# Antibody Fv contacts with a ribonuclease P protein

The target was the ribonuclease P protein component of Parcubacteria group bacterium ADurb.Bin016.

Target sequence: MLKKQYHLTKKKDFNRLFKAAETKYYGKLIGVRVVTNGLNYNRFGFIVSRRYCRLATERNLIKRRLASIVKENLCKMVKGYDIVIVVIAPYSLLKFDDLQQELIKAWKKLKLIV

Starting Fv, numbered sequentially along each chain: VH: QVQLQQSGPELVRPGASVKMSCKASGYDIINGAIHWVKQRPGQALEWIGMINGHRGKVTLNQKFRGKATLNVDKSSNTAYMQLSSLTSEDSAVYYCARYDYDAAYWGQGTTLTVSS VL: DIQMTQSPASLSASVGETVTITCRASENIDDELTWYQQKQGKSPQLLVYNADNLAEGVPSRFSGSGSGTQFSLKINSLQPEDFGGYFCQHPDPTHWTFGGGTKLEVK

A model of the two together, with the target as the first chain:
């Protein structure tokens, strides 16, 4: 499980990401927004709406999949960013391997891995 | 392990500029931000600003706009702060620092004396 | 901007006493408060992070508490090495704010 320290939880921090994102990725399954922070670690927010995942169990499962993928790649990522991942595809398309593949592509495109 | 080594003391005249350094070791400076902090004798700490080591984004305390300029040299793993238009109010110890979740790392400080 | 109000500004105590230092934030900062010790002529040393977690190597006679806007640092059974400066910090990811500091002096 992704540790609490790596989670975005505050409304002001989400607002900064949506108002002032410095780089963005738009894919088939997810969108990603990134802003610099003043920390030595990355923090992640996961947004899964009812529009795409109707059931609360579906939304929670997809958030867990995203968090697991992030956890596996934490040490490879450049530190110092707040990152939000927004699901933009229906639940039936959100398989683990497809999400993993797209997140790694996003990290490369956003220059968050070296 | 992680260390921040700052440049030595500076004695300068009013109106001059000074550039001080903060060399990071034990990690790559592209990972995270370096913060700069001012402390006048017997006074509280005052945040100057920060620079992201990867993309070079600078965030300054508004009080220090036009006073402080922050830079990073990735090849030497070193952060720099330049102070301009020096006055006696700029006489202080200046720290560089980085903040982890459960740890903080501070340089030893650079003493700046601005004297006529 | 968030302001941190620290009290007392100075405090005299004897070895073996218990002391408490407080910080008040101008708005809710949840648990995002850090405590430092600073000896004269030295850089700050981390004591407590996230209000109540002791940093590695910090003696258990130190403890932090609080959340929201009210925070405390308690030092039980003062030792000679505990005299010096103390300050709180809110390490917001875009702006750091410091308390005014407390000088802890031997009586």
């Amino acid at each position: 499980m992704l540790k609490k320290q790596y989670h975005l939880t505050k409304k002001k921090d989400f607002n900064r990401l949506f108002k002032a994102a410095e780089t963005k990725y738009y894919g088939k399954l997810i969108g990603v927004r990134v802003v610099t922070n003043g920390l030595n670690y990355n923090r992640f927010g996961f947004i899964v709406s009812r529009r795409y995942c109707r059931l609360a169990t579906e939304r929670n499962l997809i958030k867990r999949r995203l968090a697991s993928i992030v956890k596996e790649n934490l040490c490879k990522m450049v530190k110092g960013y707040d990152i939000v991942i927004v699901v933009i595809a229906p639940y039936s398309l959100l398989k683990f391997d497809d999400l993993q593949q797209e997140l790694i592509k996003a990290w490369k495109k956003l220059k968050l891995i070296v | 392990q992680v260390q921040l080594q700052q440049s030595g003391p500076e004695l300068v005249r009013p109106g001059a500029s000074v550039k001080m350094s903060c060399k990071a070791s034990g990690y790559d400076i592209i990972n995270g931000a370096i913060h700069w902090v001012k402390q006048r004798p017997g006074q509280a700490l005052e945040w100057i600003g920060m620079i992201n080591g990867h993309r070079g984004k600078v965030t300054l305390n508004q009080k220090f706009r036009g006073k402080a300029t922050l830079n990073v040299d990735k090849s030497s793993n070193t952060a720099y702060m330049q102070l301009s238009s020096l006055t006696s109010e700029d006489s202080a110890v200046y720290y560089c620092a980085r903040y982890d979740y459960d740890a903080a790392y501070w340089g030893q400080g650079t003493t700046l004396t601005v004297s006529s | 901007d968030i302001q941190m109000t620290q009290s007392p500004a100075s405090l005299s105590a004897s070895v073996g006493e218990t002391v408490t230092i407080t910080c008040r934030a101008s708005e809710n900062i949840d648990d995002e408060l850090t405590w430092y010790q600073q000896k004269q002529g030295k850089s700050p040393q981390l004591l407590v992070y996230n209000a109540d977690n002791l940093a590695e190597g910090v003696p258990s006679r130190f403890s932090g508490s609080g959340s929201g806007t009210q925070f405390s640092l308690k030092i039980n059974s003062l030792q000679p090495e505990d005299f010096g400066g103390y300050f709180c910090q809110h390490p917001d990811p875009t702006h750091w704010t410091f308390g005014g500091g407390t000088k802890l002096e031997v009586k």

All structures and binding changes were predicted computationally, and none was confirmed by measurement.

## The CDR-H1 and CDR-H2 face

The first round combined heavy N31H and light D30E. Heavy Asn31 had hydrogen-bonded to the backbone of target Lys79, and light Asp30 had formed a salt bridge with target Lys10. Predicted affinity climbed, and this design became the parent, the best so far and the basis for further mutation. Both interactions survived, while the histidine ring also reached target Val78, a plausible source of the gain.

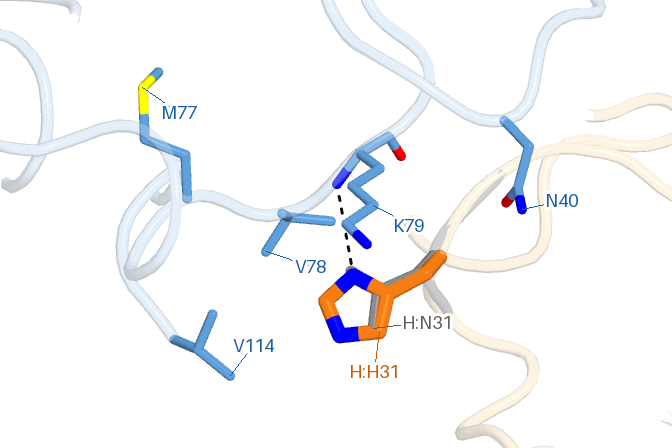
Heavy N31H near target Val78 and Lys79, with the old side chain gray, the new one orange and target residues blue. Only one of the repeated predictions is pictured each time, with dashes for its possible hydrogen bonds; the text goes by what most predictions agree on, which may be fewer bonds.

Heavy H54K and R98F replaced a histidine touching target Val78 and Tyr81 and an arginine hydrogen-bonded to target Asn40. The modelled interface was far worse than the parent's. Lysine kept only Val78 and phenylalanine merely rested against Asn40, so lost hydrogen bonds may have contributed.

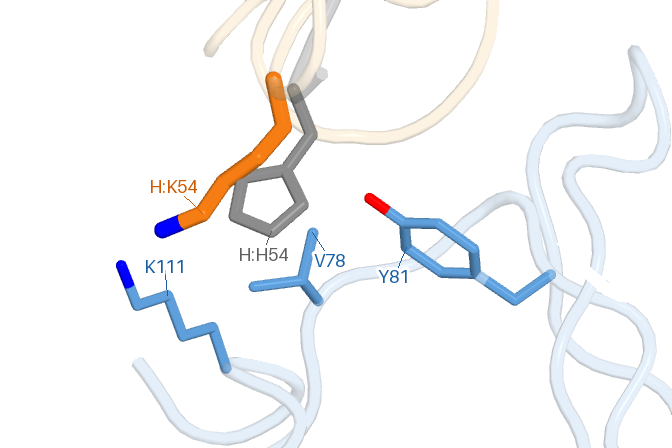
Heavy H54K near target Val78 and Tyr81.

Heavy R55F accompanied light E30D, at the salt bridge to target Lys10. Heavy Arg55 had hydrogen-bonded to target Thr23, Tyr81 and the Leu110 backbone. Predicted binding was worse. The salt bridge persisted, but phenylalanine, although it touched target Tyr81, Lys111 and Leu112, could not replace those hydrogen bonds.

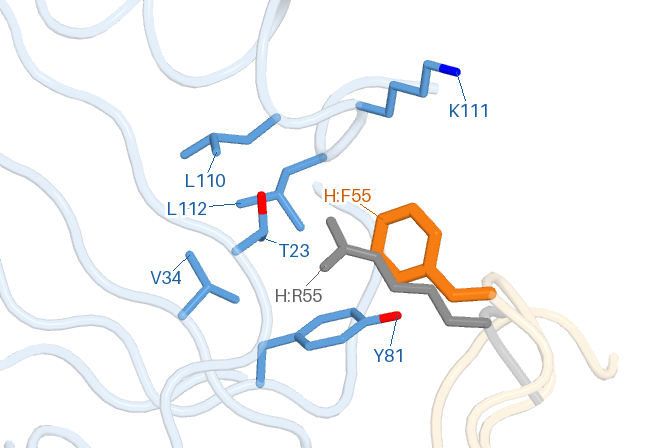
Heavy R55F near target Thr23, Tyr81 and Leu110.

Heavy H31W and light E30M altered the contacts with target Val78, Lys79 and Lys10. Computed affinity fell sharply. Tryptophan spread onto target Met77 and Val114 but lost the Lys79 hydrogen bond, and methionine formed no salt bridge. Added bulk apparently did not compensate for polar pairing.

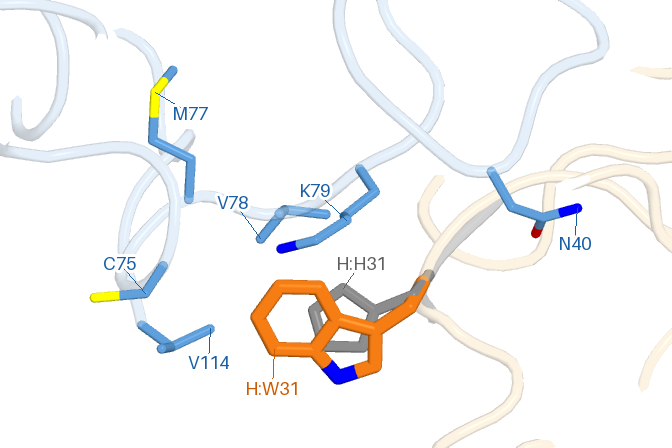
Heavy H31W near target Met77, Val78, Lys79 and Val114.

## Around the target's Gly38 and Asn40

Heavy A33S and D100R changed residues lying against target Gly38 and Asn40, respectively. The predicted interface improved, and this design became the parent. Serine stayed on Gly38, arginine added target Tyr41, and heavy Asn52 gained contacts with target Thr36 and Tyr81. Either mutation could have been responsible.

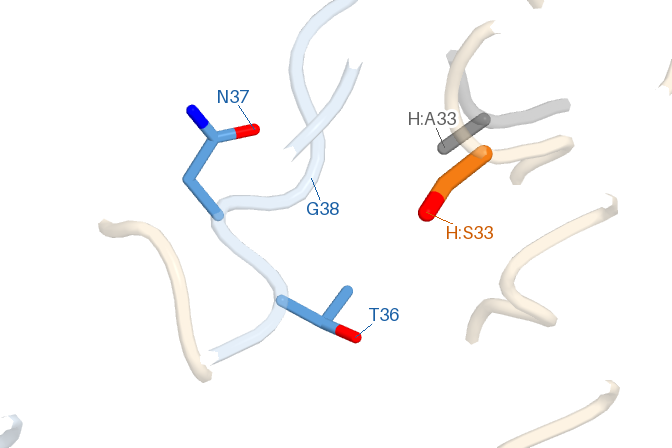
Heavy A33S near target Thr36 and Gly38.

Heavy S33A and R100H revisited those positions, which touched target Gly38, Asn40 and Tyr41. Modelled binding was worse. Both replacements kept these partners, but heavy Asn52 lost its recent gains, suggesting an indirect effect.

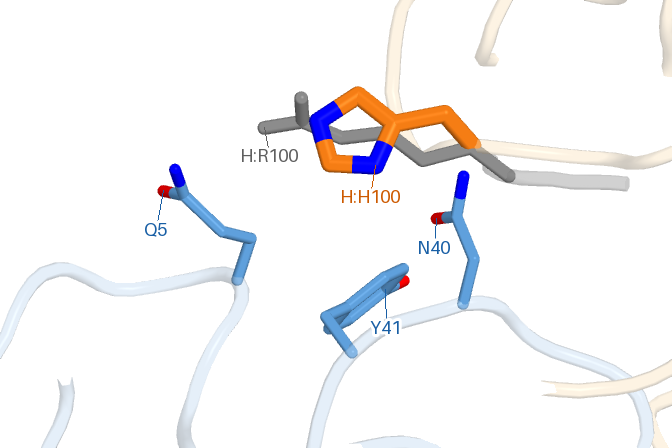
Heavy R100H near target Asn40 and Tyr41.

Heavy I30T and G32N replaced an isoleucine at the fringe of the interface and a glycine bonded backbone to backbone with target Lys79. Predicted affinity dropped steeply. Threonine made no lasting contact, asparagine met target Asn40, and both heavy-chain hydrogen bonds to Lys79 disappeared. A side chain at position 32 may have displaced the loop.

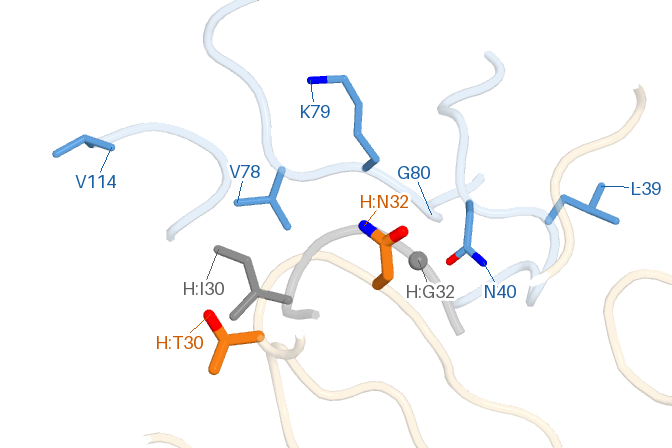
Heavy G32N and I30T near target Asn40, Val78 and Lys79.

Heavy H31N and R100D restored two starting residues where the parent touched target Val78, Lys79, Asn40 and Tyr41. The computed interface was poorer than the parent's. Asparagine gave up Val78 and aspartate only grazed Asn40 and Tyr41, so reduced packing was a possible cause.

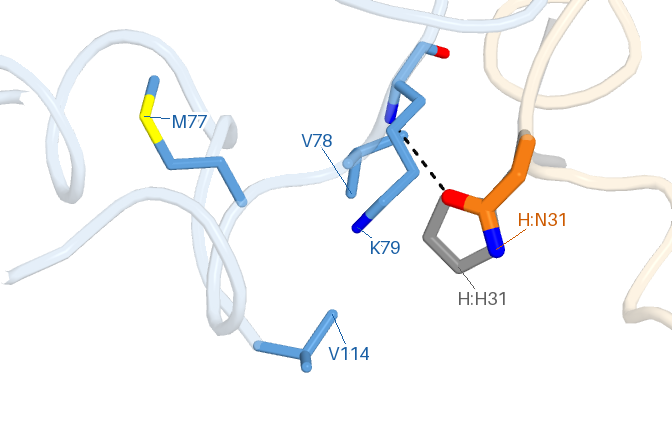
Heavy H31N near target Val78 and Lys79.

Heavy R100E, beside target Asn40 and Tyr41, was paired with light P93G, whose proline lay against target Arg16 and Asn37. Predicted binding was much worse. Glutamate made little contact, while glycine exchanged the proline's packing for a backbone hydrogen bond to target Gly38. Removing the rigid ring may have loosened CDR-L3.

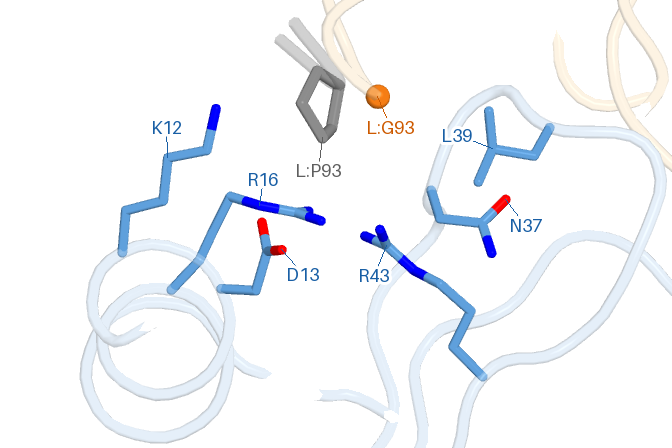
Light P93G near target Arg16 and Asn37.

## Around the target's Thr36 and Tyr81

Heavy H31N, at target Val78 and Lys79, was next combined with heavy N52D. Heavy Asn52 had hydrogen-bonded to target Thr36 and Tyr81. Modelled affinity slipped. The Val78 contact vanished again, and aspartate, lacking the amide's donor group, bonded only to Tyr81. Either loss might have mattered.

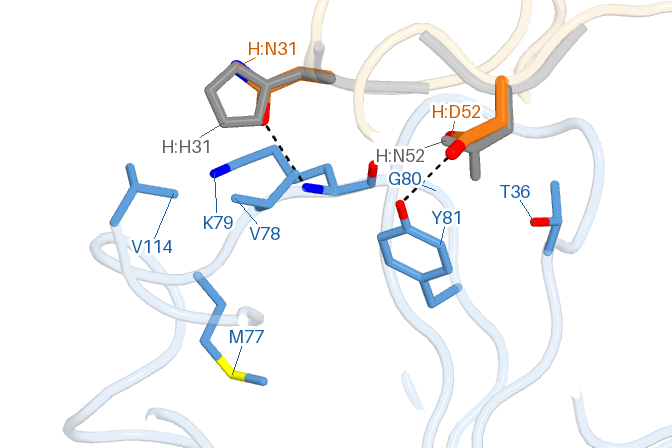
Heavy H31N and N52D near target Thr36, Val78 and Tyr81.

Heavy H54Y and R100D replaced the histidine bonded to target Tyr81 and the Lys111 backbone, and the arginine on target Asn40 and Tyr41. The predicted interface fell short of the parent's. Aspartate bonded to Asn40 but left Tyr41. Tyrosine kept its predecessor's packing and the Lys111 bond but not the Tyr81 bond, perhaps because the larger ring fitted differently.

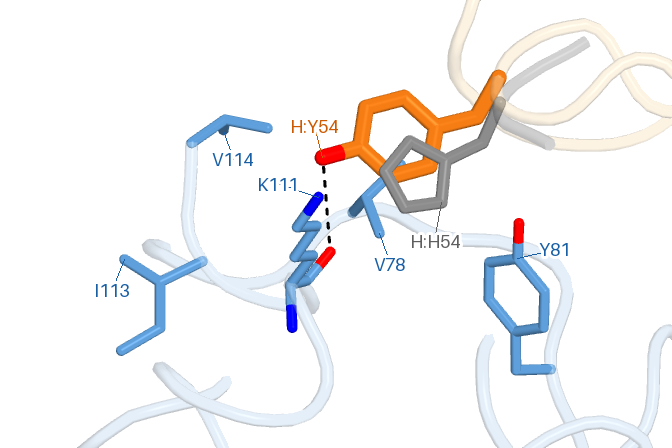
Heavy H54Y near target Val78, Tyr81 and Lys111.

Heavy S33A and light E30D shortened the side chains facing target Gly38 and Lys10. Computed binding was worse. Aspartate scarcely reached Lys10, and heavy Asn52 weakened as it had with the previous S33A. Serine may have supported that neighbour, although the same contacts also vanished in variants that retained it.

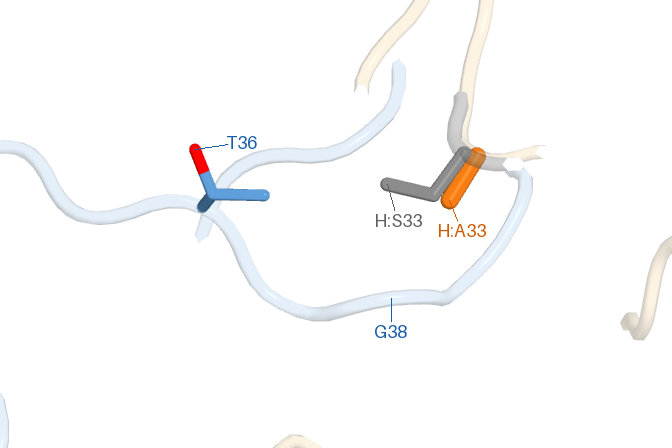
Heavy S33A near target Thr36 and Gly38.

Heavy R55W and Y101S replaced the arginine spanning target Thr23, Tyr81 and Leu110 and the tyrosine against target Gln5 and Tyr41. Predicted affinity fell markedly. Tryptophan covered more surface but lost the Leu110 backbone bond, while serine left Gln5 and only brushed Tyr41. Both losses were plausible causes.

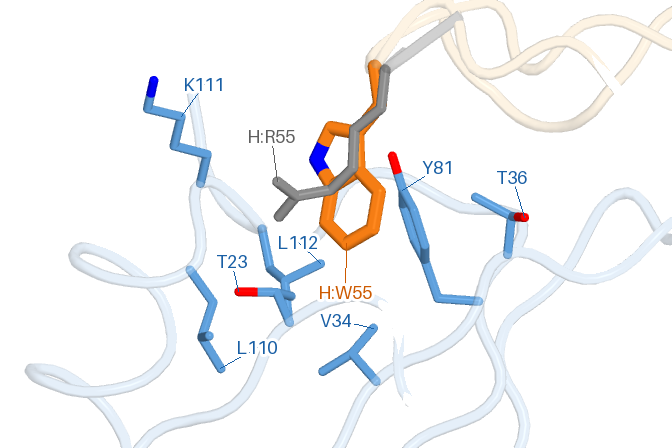
Heavy R55W near target Thr23, Tyr81, Leu110 and Leu112.

## The third loops and the adjoining CDR-H2

Heavy R100D, at target Asn40 and Tyr41, was combined with light W96R, whose tryptophan had no stable target contact. The modelled interface improved, and this design became the parent. Both new residues were marginal to the interface, the arginine near target Gly38 and Leu39, although the heavy His31 backbone gained a bond to Asn40. These contacts did not readily explain the gain. R100D had accompanied two earlier declines, which hinted at a role for W96R without isolating it.

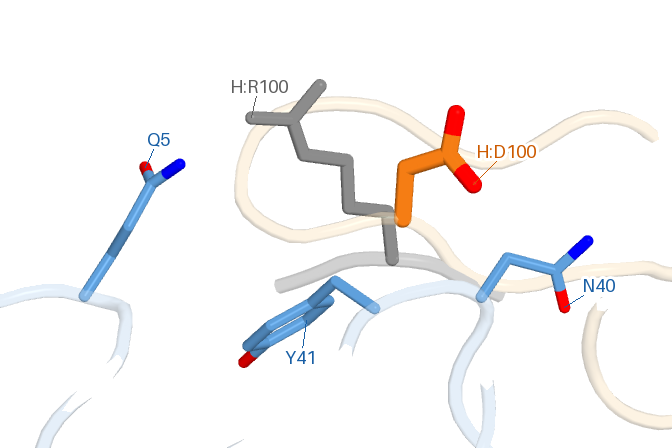
Heavy R100D near target Asn40 and Tyr41.

Heavy R98Y and D100V changed an arginine resting on target Asn40 and an aspartate skirting it. Predicted binding was worse. Both new residues touched Asn40, and tyrosine hydrogen-bonded to it, but heavy His31 lost its bond there. More side-chain contact with Asn40 was apparently insufficient.

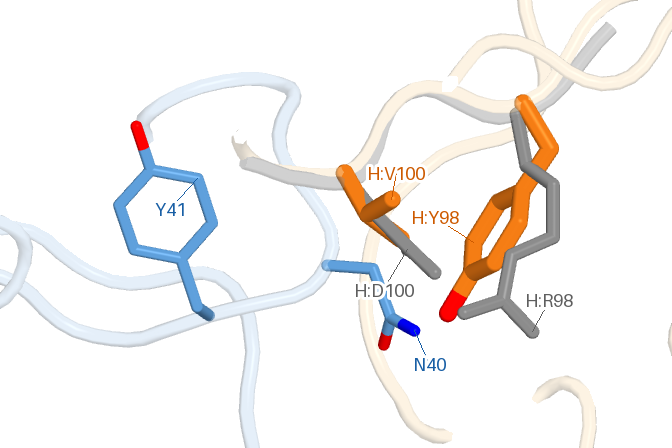
Heavy R98Y and D100V near target Asn40 and Tyr41.

Heavy H54G and light R96P removed the histidine engaging target Val78, Tyr81 and Lys111 and the arginine bordering target Gly38 and Leu39. Computed affinity dropped substantially. Neither replacement made appreciable contact. Losing the histidine's packing and hydrogen bonds probably contributed, and proline may have strained CDR-L3.

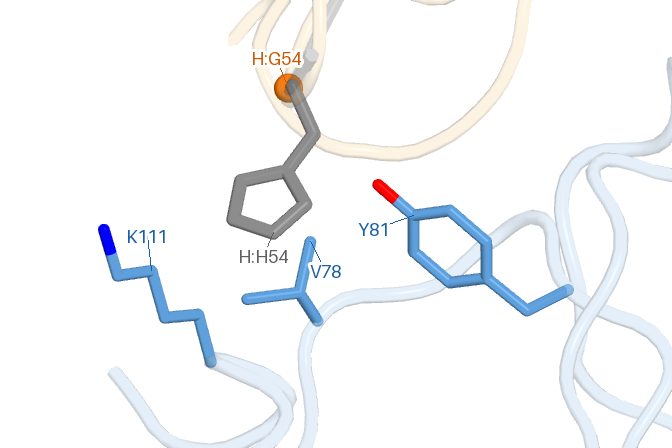
Heavy H54G near target Val78, Tyr81 and Lys111.

Heavy M50L and R55Q altered the methionine on target Gly38 and the arginine reaching target Thr23, Tyr81 and Leu110. The predicted interface was worse than the parent's. Leucine hardly met Gly38, and glutamine held only Tyr81, suggesting that both lacked reach.

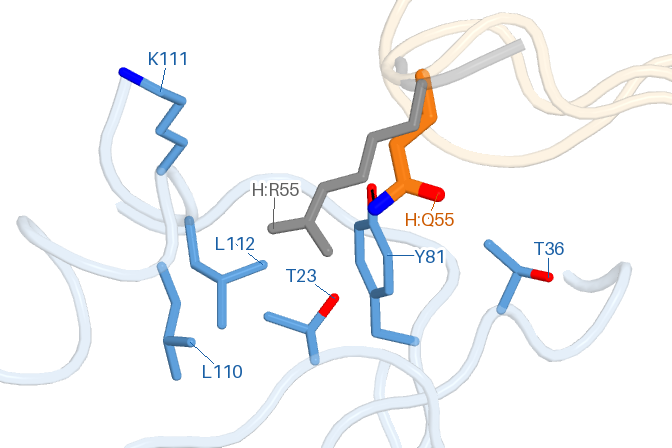
Heavy R55Q near target Thr23, Tyr81 and Leu110.

Heavy Y101P replaced the tyrosine against target Gln5 and Tyr41, while light N53D changed a residue without lasting target contact. Modelled binding was worse. Aspartate stayed clear of the target and proline kept only Tyr41, pointing tentatively to the lost aromatic ring.

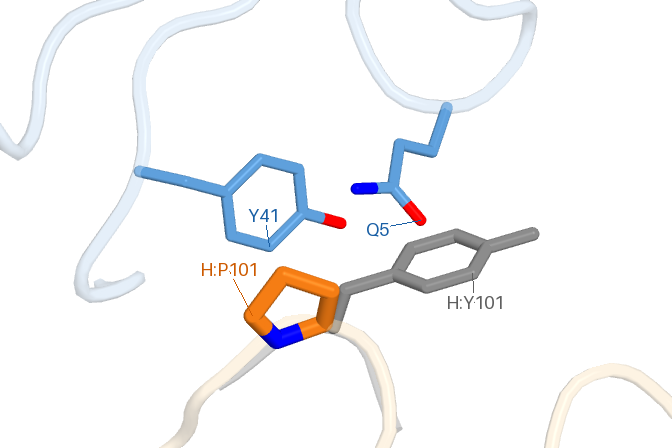
Heavy Y101P near target Gln5 and Tyr41.

## The interface as a whole

The best design came from the round combining heavy R100D and light W96R. It differed from the start by heavy N31H and A33S and light D30E and W96R, and was predicted to bind far better, with a confidently modelled interface.

Final sequence: VH: QVQLQQSGPELVRPGASVKMSCKASGYDIIHGSIHWVKQRPGQALEWIGMINGHRGKVTLNQKFRGKATLNVDKSSNTAYMQLSSLTSEDSAVYYCARYDYDAAYWGQGTTLTVSS VL: DIQMTQSPASLSASVGETVTITCRASENIEDELTWYQQKQGKSPQLLVYNADNLAEGVPSRFSGSGSGTQFSLKINSLQPEDFGGYFCQHPDPTHRTFGGGTKLEVK

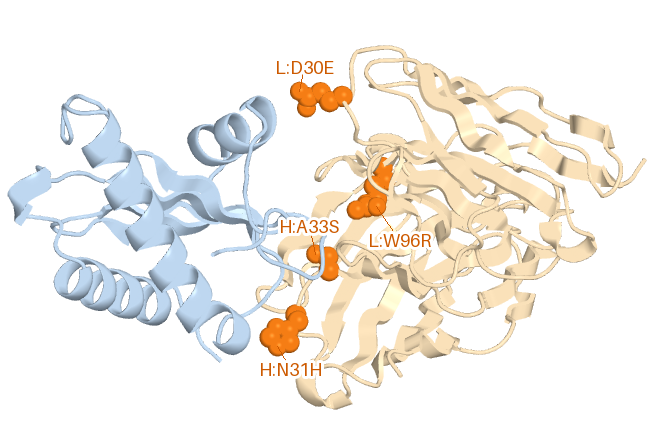
The final complex, with the target pale blue, the binder pale orange and side chains differing from the start as orange spheres.

The predictions favored packing joined to specific hydrogen bonds, although paired mutations left individual contributions uncertain. Heavy His31 and Gly32 held the backbone of target Lys79, while heavy Asn52, His54 and Arg55 surrounded target Tyr81, the last two also bonding to the target's Lys111 and Leu110 backbones. Target Gly38 suited a small serine at heavy 33 alongside heavy His35 and Met50. Target Asn40 was held largely by the binder's backbone, with heavy Arg98 alongside, and target Gln5 and Tyr41 suited an aromatic ring at heavy 101.

On the light chain, the predictions favored acidic residues facing target Lys10 and Lys12, including glutamate at 30, with proline at 93 and, tentatively, arginine at 96. They disfavored designs that traded hydrogen bonds or salt bridges for hydrophobic bulk, added a side chain at heavy 32, or shortened heavy 55 or 101.